Engineer: The target is proteasome assembly chaperone 3 from Aphididae: MEIPEKNLEVATIEYVQPKTKKFSFMSEVLGVTIYNQILCFDNCFFIVIGQDNTFSCLSVAMTQRNSTDTISSAIFSTDPDSRSESIANTLTKSLKTSIPIYVSFNANIENIGLKDVISCLINFFKSHPEIFVK

The starting nanobody, numbered sequentially along its chain, is: QVQLQESGGGLVQAGGSLRLSCTTSGFTFSDSTMSWFRQAPGEEREFVGAIIVEIDFIDYADSVKGRFTISRDNAKNTFYLQMNSLKTEDTAVYYCARTPGYYIGYDYDVWGQGTQVTVSS

Backbone model:
């Protein structure tokens, strides 16, 4: 049974694709395959780095307004050091983004390999500059 | 003090060309993203195109692709909009804007005063 509505506005439902862009690539660091996932949200980059689907930590970094200085924070971690925070901070400085970068680093590699992880990410961003377009 | 100044606007016949300049001061030009916007009377400000200066990456609005070209002169801290094959719908006040860093699409912290472009039929 249909109920007439004298004040009903006819709504048009529009289904749209998600606006979030996703990039994925693999890198080799110290003989270990590292999987990198980059989610581009309207107001941040969200980067998951690891050897599997583990998500055990999260840190964020951003550039202070009108400054080259960065600020960073660990949001949560089961990791005894702040490698996610170090990566987030370094990426923010190197990429000079105007939005926050979230990083979750979940690979079991020695700290000497961290610079190679970072370099691979920097190179990926610079070779795919469409990643910087909203 | 951070400043942007547009120049090069004027009256032009449809099919003609103009080159706009945006001269900048008070910031590190190469560390910025520079954008062109335009606004016709009674309309919202519309993105035209942008350059991420350090990596020389340029993005254009679909409505101007193939007709407009962005370029820069780092020694003069100036970027340009070369407008060819102008149409009456290109009539607007053109603004340059800065984003401090590498991102196209938001966070425009400094705007110029604007320069009028009028395309007559």
């Amino acid at each position: 049974m249909e109920i007439p509505e004298k004040n009903l506005e006819v709504a048009t439902i529009e289904y749209v694709q998600p606006k979030t862009k996703k990039f994925s690539f693999m890198s080799e660091v110290l003989g270990v395959t590292i999987y990198n996932q980059i989610l581009c949200f309207d107001n941040c980059f969200f980067i998951v780095i690891g050897q599997d689907n583990t998500f055990s930590c999260l840190s964020v970094a951003m550039t202070q307004r009108n400054s080259t200085d960065t600020i960073s924070s660990a949001i949560f971690s089961t990791d005894p050091d702040s490698r996610s925070e170090s990566i987030a901070n370094t990426l923010t400085k190197s990429l000079k983004t105007s939005i926050p970068i979230y990083v979750s680093f979940n690979a079991n590699i020695e700290n000497i390999g961290l610079k190679d992880v970072i370099s691979c990410l920097i190179n990926f961003f610079k070779s795919h500059p469409e990643i910087f377009v909203k | 003090q951070v400043q942007l100044q547009e120049s090069g606007g004027g009256l032009v016949q449809a099919g003609g060309s103009l080159r706009l300049s945006c001269t900048t001061s008070g910031f590190t030009f190469s560390d910025s993203t520079m954008s062109w916007f335009r606004q016709a009377p009674g309309e919202e400000r519309e993105f035209v195109g942008a350059i991420i200066v350090e990596i020389d990456f340029i993005d254009y609005a679909d409505s101007v692709k193939g007709r407009f070209t962005i370029s820069r002169d780092n020694a003069k801290n100036t970027f340009y909009l070369q407008m060819n094959s102008l149409k009456t719908e290109d009539t607007a006040v053109y603004y340059c804007a800065r984003t401090p860093g590498y991102y196209i699409g938001y966070d425009y912290d400094v705007w110029g005063q604007g320069t009028q472009v009028t395309v007559s039929s």

Analyst: All structures and effects discussed here are a model's predictions, plausible but unconfirmed by measurement.

Engineer: What does Y102M in the binder's CDR3 do?

Analyst: Predicted affinity increases, and this design becomes the incumbent. Like the tyrosine, Met102 rests against the target's Leu95 and Phe132 and makes a backbone-to-backbone hydrogen bond with Lys96. It gives up packing against Lys96 but adds a backbone hydrogen bond to Thr97, while binder Glu54 gains a salt bridge to target Lys126. The flexible side chain may let the loop settle better.

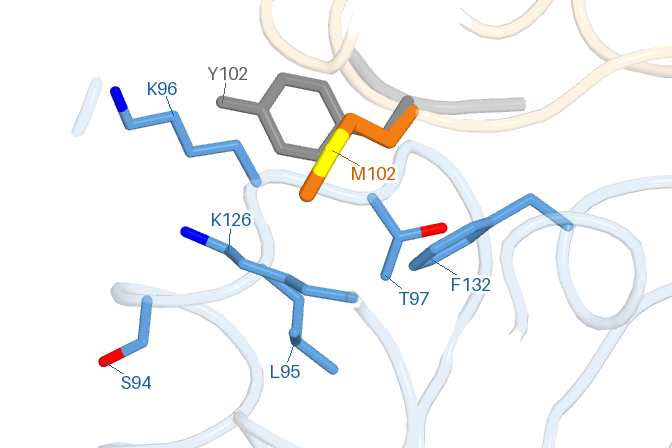
Y102M near target Leu95, Lys96, Thr97 and Phe132, with the old side chain gray, the new one orange and target residues blue. Throughout, dashed lines are the polar contacts of just the one model drawn; the text counts only contacts that most of the models share.

Engineer: And D59N, in CDR2?

Analyst: It is predicted to be neutral, so Asp59 stays. Either side chain lies against the target's Val133, which suggests that the charge matters little here.

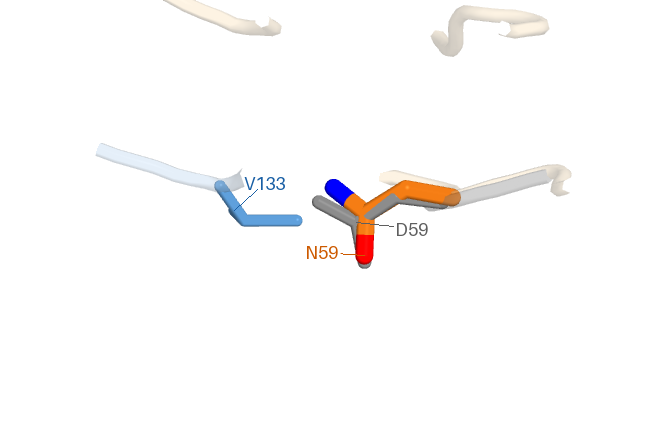
D59N beside target Val133.

Engineer: What about M102I?

Analyst: That design scores far below the incumbent. It cannot be placed reliably on the target, so there are no new contacts to compare. Isoleucine is hydrophobic too, but it branches next to the backbone, which might disturb the hydrogen bonds to target Lys96 and Thr97.

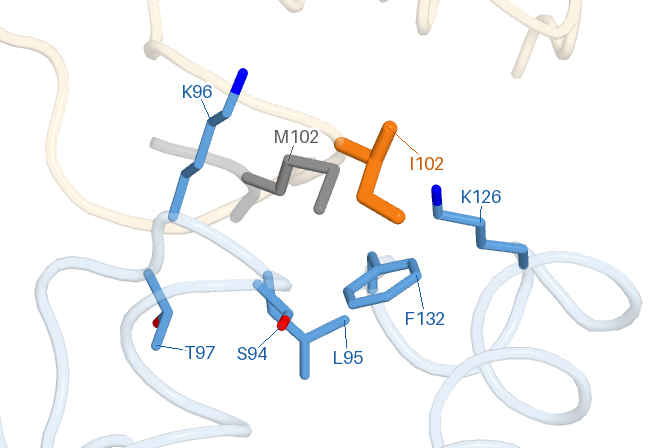
M102I among target Leu95, Lys96, Thr97 and Phe132.

Engineer: How does Y106F in CDR3 fare?

Analyst: The modelled interaction gets weaker, and Tyr106 is kept. Phenylalanine preserves the contact with target Ile99 and adds one with Asn43, so the contacts do not explain the cost of removing the hydroxyl.

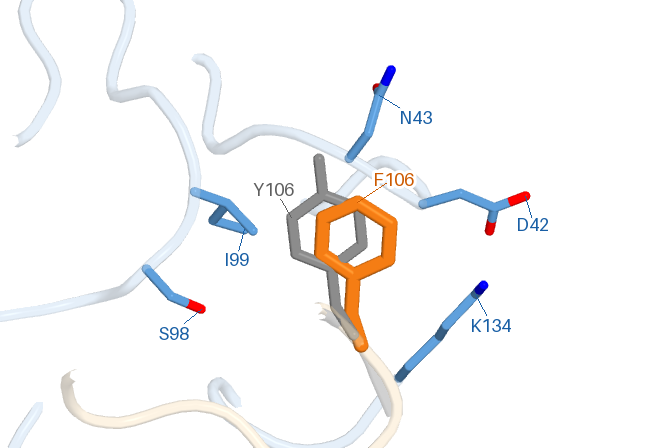
Y106F with target Asn43 and Ile99.

Engineer: What happens with E54F in CDR2?

Analyst: Predicted affinity decreases sharply. The incumbent's Glu54 forms salt bridges with the target's Lys96 and Lys126, whereas the mutant has no dependable binding arrangement. A bulky, uncharged ring is probably a poor substitute for a carboxylate near these positive charges.

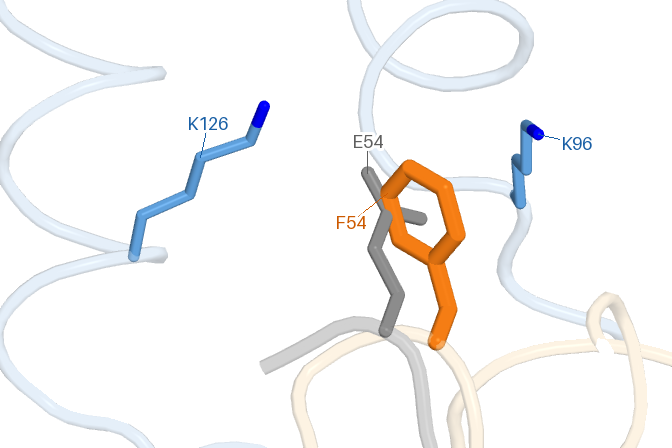
E54F with target Lys96 and Lys126.

Engineer: And next door, I55L?

Analyst: This is expected to be a stronger binder, and it becomes the incumbent. Ile55 touches the target's Pro129 and Phe132, while Leu55 meets Lys126 and Phe132. The binder's Phe57 also picks up target Glu130. Moving the branch farther from the backbone may fit this helical patch better.

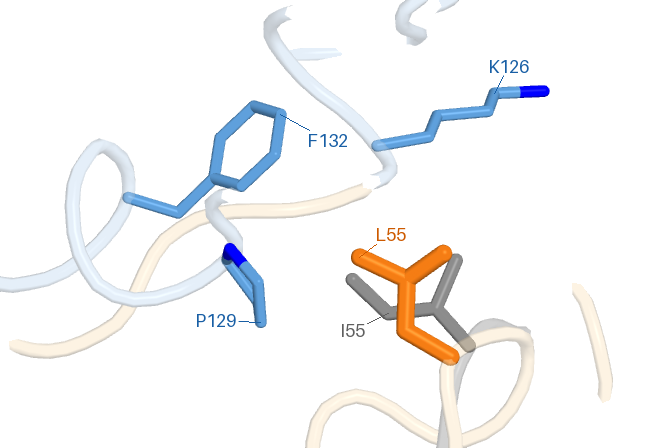
I55L near target Lys126, Pro129 and Phe132.

Engineer: What does D31V do in CDR1?

Analyst: It scores about level with the incumbent, which keeps Asp31. The salt bridge to target Lys96 gives way to a glancing contact from valine, so that charge pair seems to contribute little overall, perhaps because water competes for both charges.

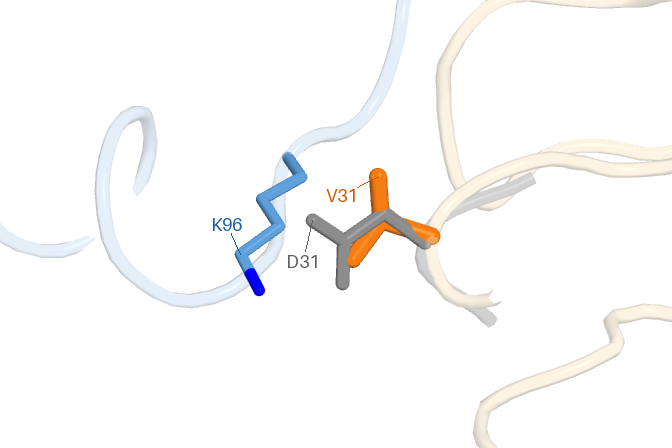
D31V beside target Lys96.

Engineer: How about Y103G in CDR3?

Analyst: The modelled interaction gets stronger, and the mutation is carried forward. Tyr103 hydrogen-bonds to the backbone of target Asp42 and lies against Phe45, Ile99, Phe132 and Lys134. Glycine only grazes Ile99 and Phe132, but the binder's Tyr106 now reaches target Lys134. Extra room or backbone freedom may outweigh the ring's lost contacts.

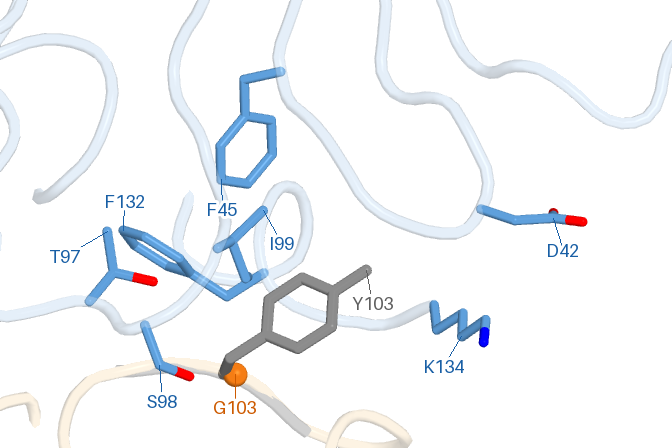
Y103G amid target Asp42, Phe45, Ile99, Phe132 and Lys134.

Engineer: On that background, what does M102N do?

Analyst: It is predicted to be strongly deleterious, and no convincing complex emerges. Methionine packs against target Phe132, a role that the shorter, polar asparagine probably fills poorly.

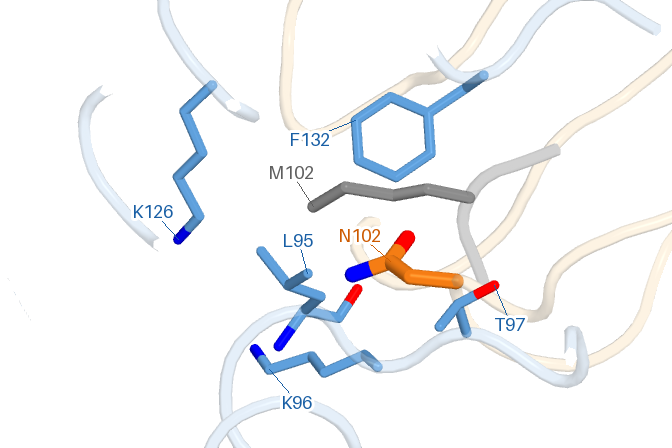
M102N near target Lys96, Thr97 and Phe132.

Engineer: And G103N?

Analyst: Predicted affinity decreases, so Gly103 stays. In place of glycine's faint contacts, asparagine makes a hydrogen bond to target Ser98, but binder Leu55 loses the contact it has with target Pro129 in the incumbent. As with tyrosine, a side chain here may compromise the fit elsewhere.

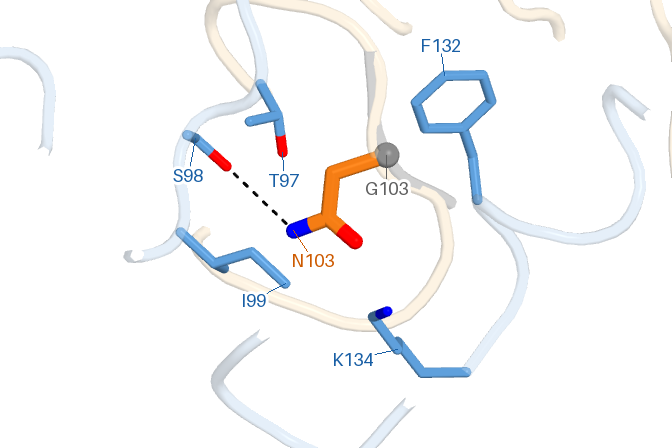
G103N with target Ser98, Ile99 and Phe132.

Engineer: What comes of L55T?

Analyst: It is expected to be a weaker binder. The incumbent's Leu55 spans the target's Lys126, Pro129 and Phe132, whereas threonine merely brushes Pro129. It is probably too short and polar to cover the patch.

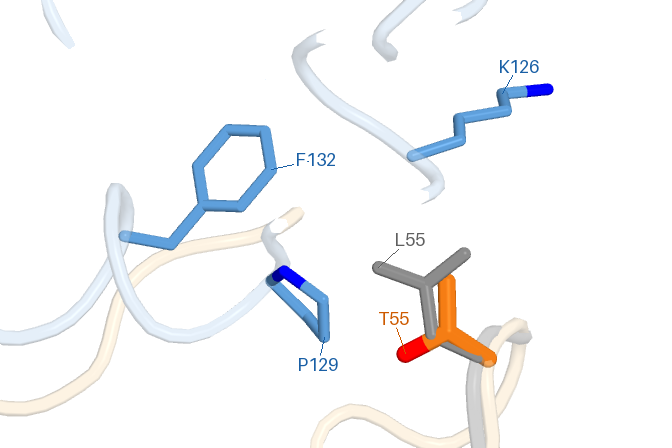
L55T near target Lys126, Pro129 and Phe132.

Engineer: And F57L, also in CDR2?

Analyst: The modelled interaction gets much weaker. Phe57 lies across the target's Pro129, Glu130 and Val133, and with leucine the binder's placement becomes uncertain. The broad aromatic face likely covers this surface in a way leucine cannot.

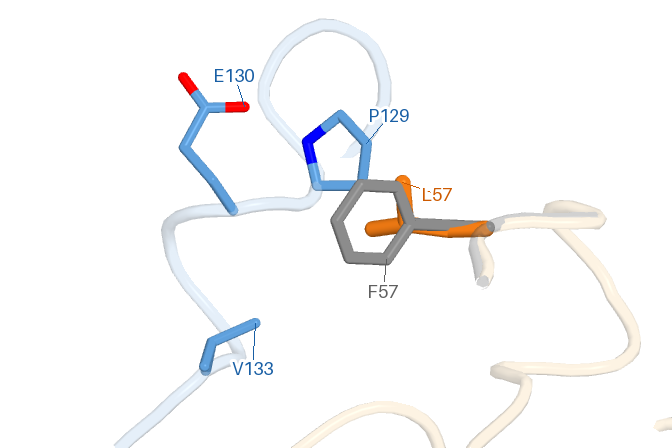
F57L with target Pro129, Glu130 and Val133.

Engineer: Back in CDR3, what about Y106I?

Analyst: Predicted affinity is essentially unchanged, and Tyr106 remains. Both residues contact the target's Ile99 and Lys134, so a ring appears unnecessary. Hydrophobicity alone is no guide, though, since phenylalanine scores below tyrosine on an earlier background.

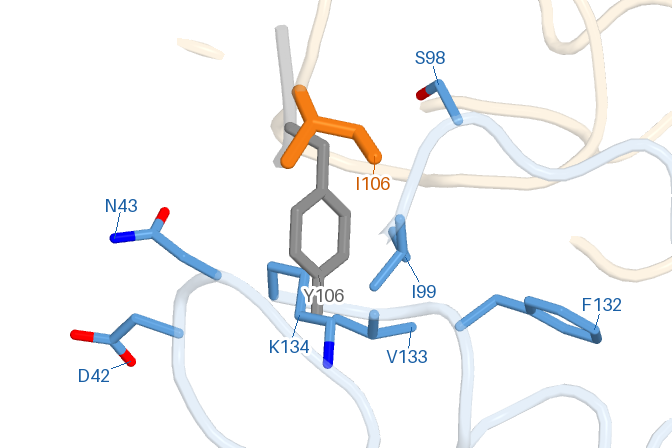
Y106I with target Ile99 and Lys134.

Engineer: How does M102Q compare?

Analyst: It scores far below the incumbent, with no trustworthy bound structure. Glutamine roughly matches methionine in length, so its polar amide is the likelier problem beside the target's Phe132.

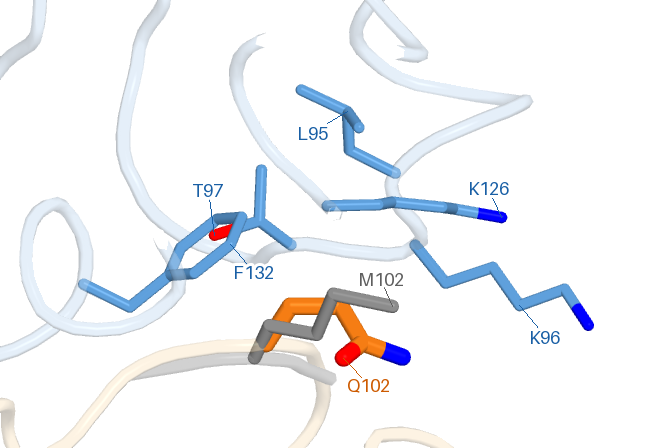
M102Q near target Lys96, Thr97 and Phe132.

Engineer: What about the neighbouring mutation G101E?

Analyst: That is expected to be a much weaker binder. Gly101 lightly touches target Lys96 and Thr97, and the glutamate design has no well-defined position on the target. Despite the nearby positive charge, the loop may need glycine's small size or unusual backbone angles.

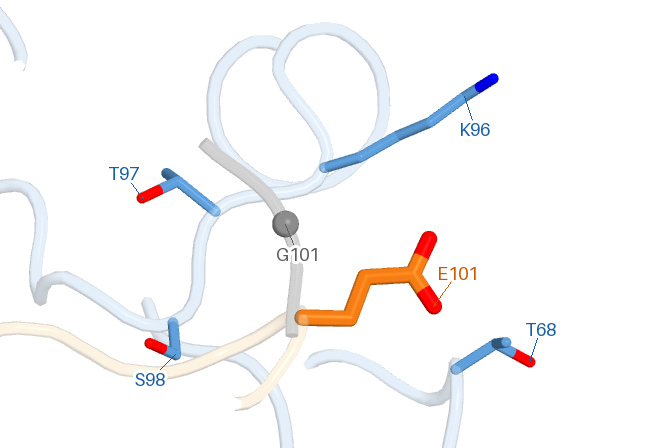
G101E beside target Lys96 and Thr97.

Engineer: And M102T?

Analyst: Predicted affinity decreases greatly, and the complex is too uncertain to show what replaces methionine's contacts with target Lys96, Thr97 and Phe132. Threonine combines both suspected liabilities at this position, polarity and branching next to the backbone.

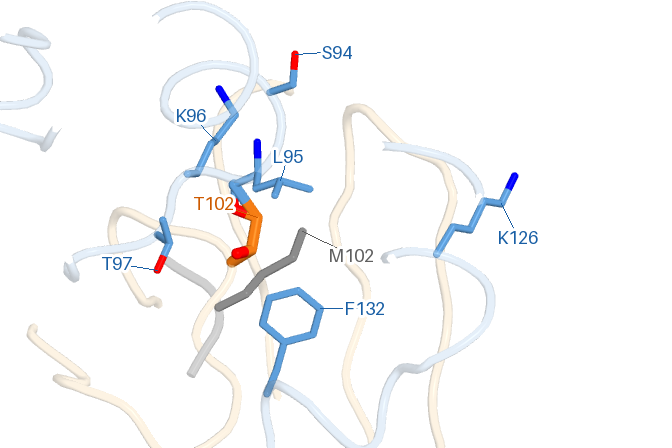
M102T among target Leu95, Lys96, Thr97 and Phe132.

Engineer: What does I104F do in CDR3?

Analyst: It is predicted to be highly deleterious. Phenylalanine still touches the target's Val133, but Ile104's backbone hydrogen bonds to target Phe132 and Lys134 disappear, and binder Leu55 loses Phe132. The larger ring may push the two backbones apart.

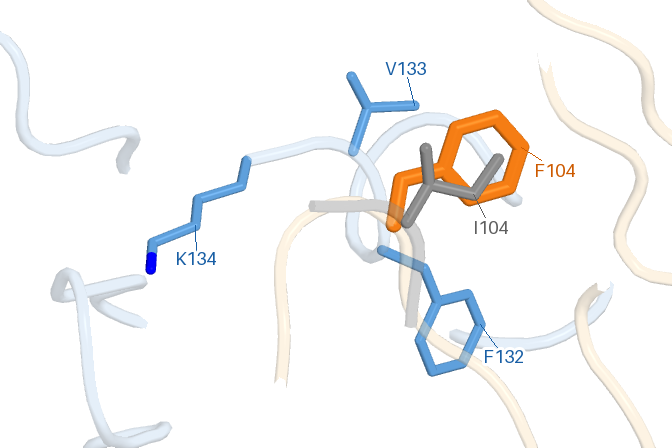
I104F alongside target Phe132, Val133 and Lys134.

Engineer: And G105D?

Analyst: The design scores below the incumbent, so Gly105 stays. Glycine and aspartate both just skim target Lys134, and no salt bridge forms. The contacts leave the decline unexplained.

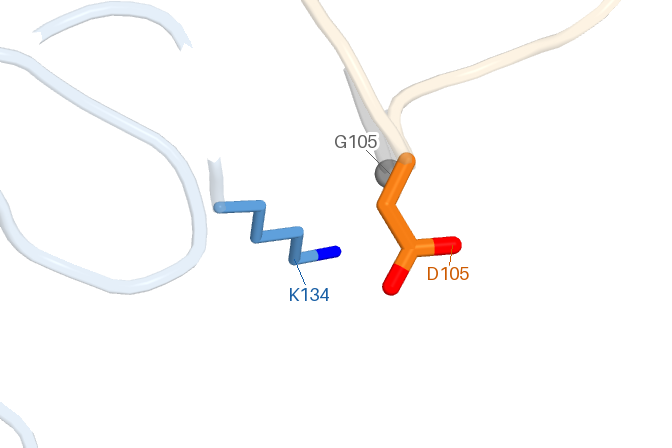
G105D beside target Lys134.

Engineer: Which design is best overall?

Analyst: It is Y102M+I55L+Y103G, which scores far above the start, with moderate confidence in its predicted interface: QVQLQESGGGLVQAGGSLRLSCTTSGFTFSDSTMSWFRQAPGEEREFVGAIIVELDFIDYADSVKGRFTISRDNAKNTFYLQMNSLKTEDTAVYYCARTPGMGIGYDYDVWGQGTQVTVSS

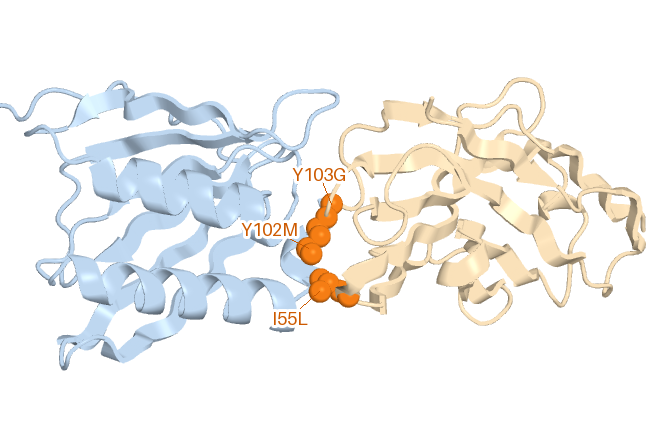
The whole complex, with the target pale blue, the binder pale orange and Y102M+I55L+Y103G marked by orange spheres.

Engineer: So what does this target want from a binder?

Analyst: The predictions favor hydrophobic packing around the target's Pro129, Phe132 and Val133, supplied by the binder's Ile52, Leu55, aromatic Phe57, Met102 and Ile104. They also favor CDR3 backbone hydrogen bonds, from Met102 to target Lys96 and Thr97 and from Ile104 to target Phe132 and Lys134, with glycines at binder positions 101, 103 and 105. Acidic Glu54 suits target Lys126, and tyrosine or isoleucine at 106 covers target Ile99 and Lys134. The binder's charges at 31 and 59 appear to matter little.

The predictions argue against the polar residues asparagine, glutamine and threonine at 102, and against isoleucine there. They also disfavor phenylalanine at 54, 104 or 106, smaller side chains at 55 and 57, and filling in those glycines, even when a side chain adds contacts.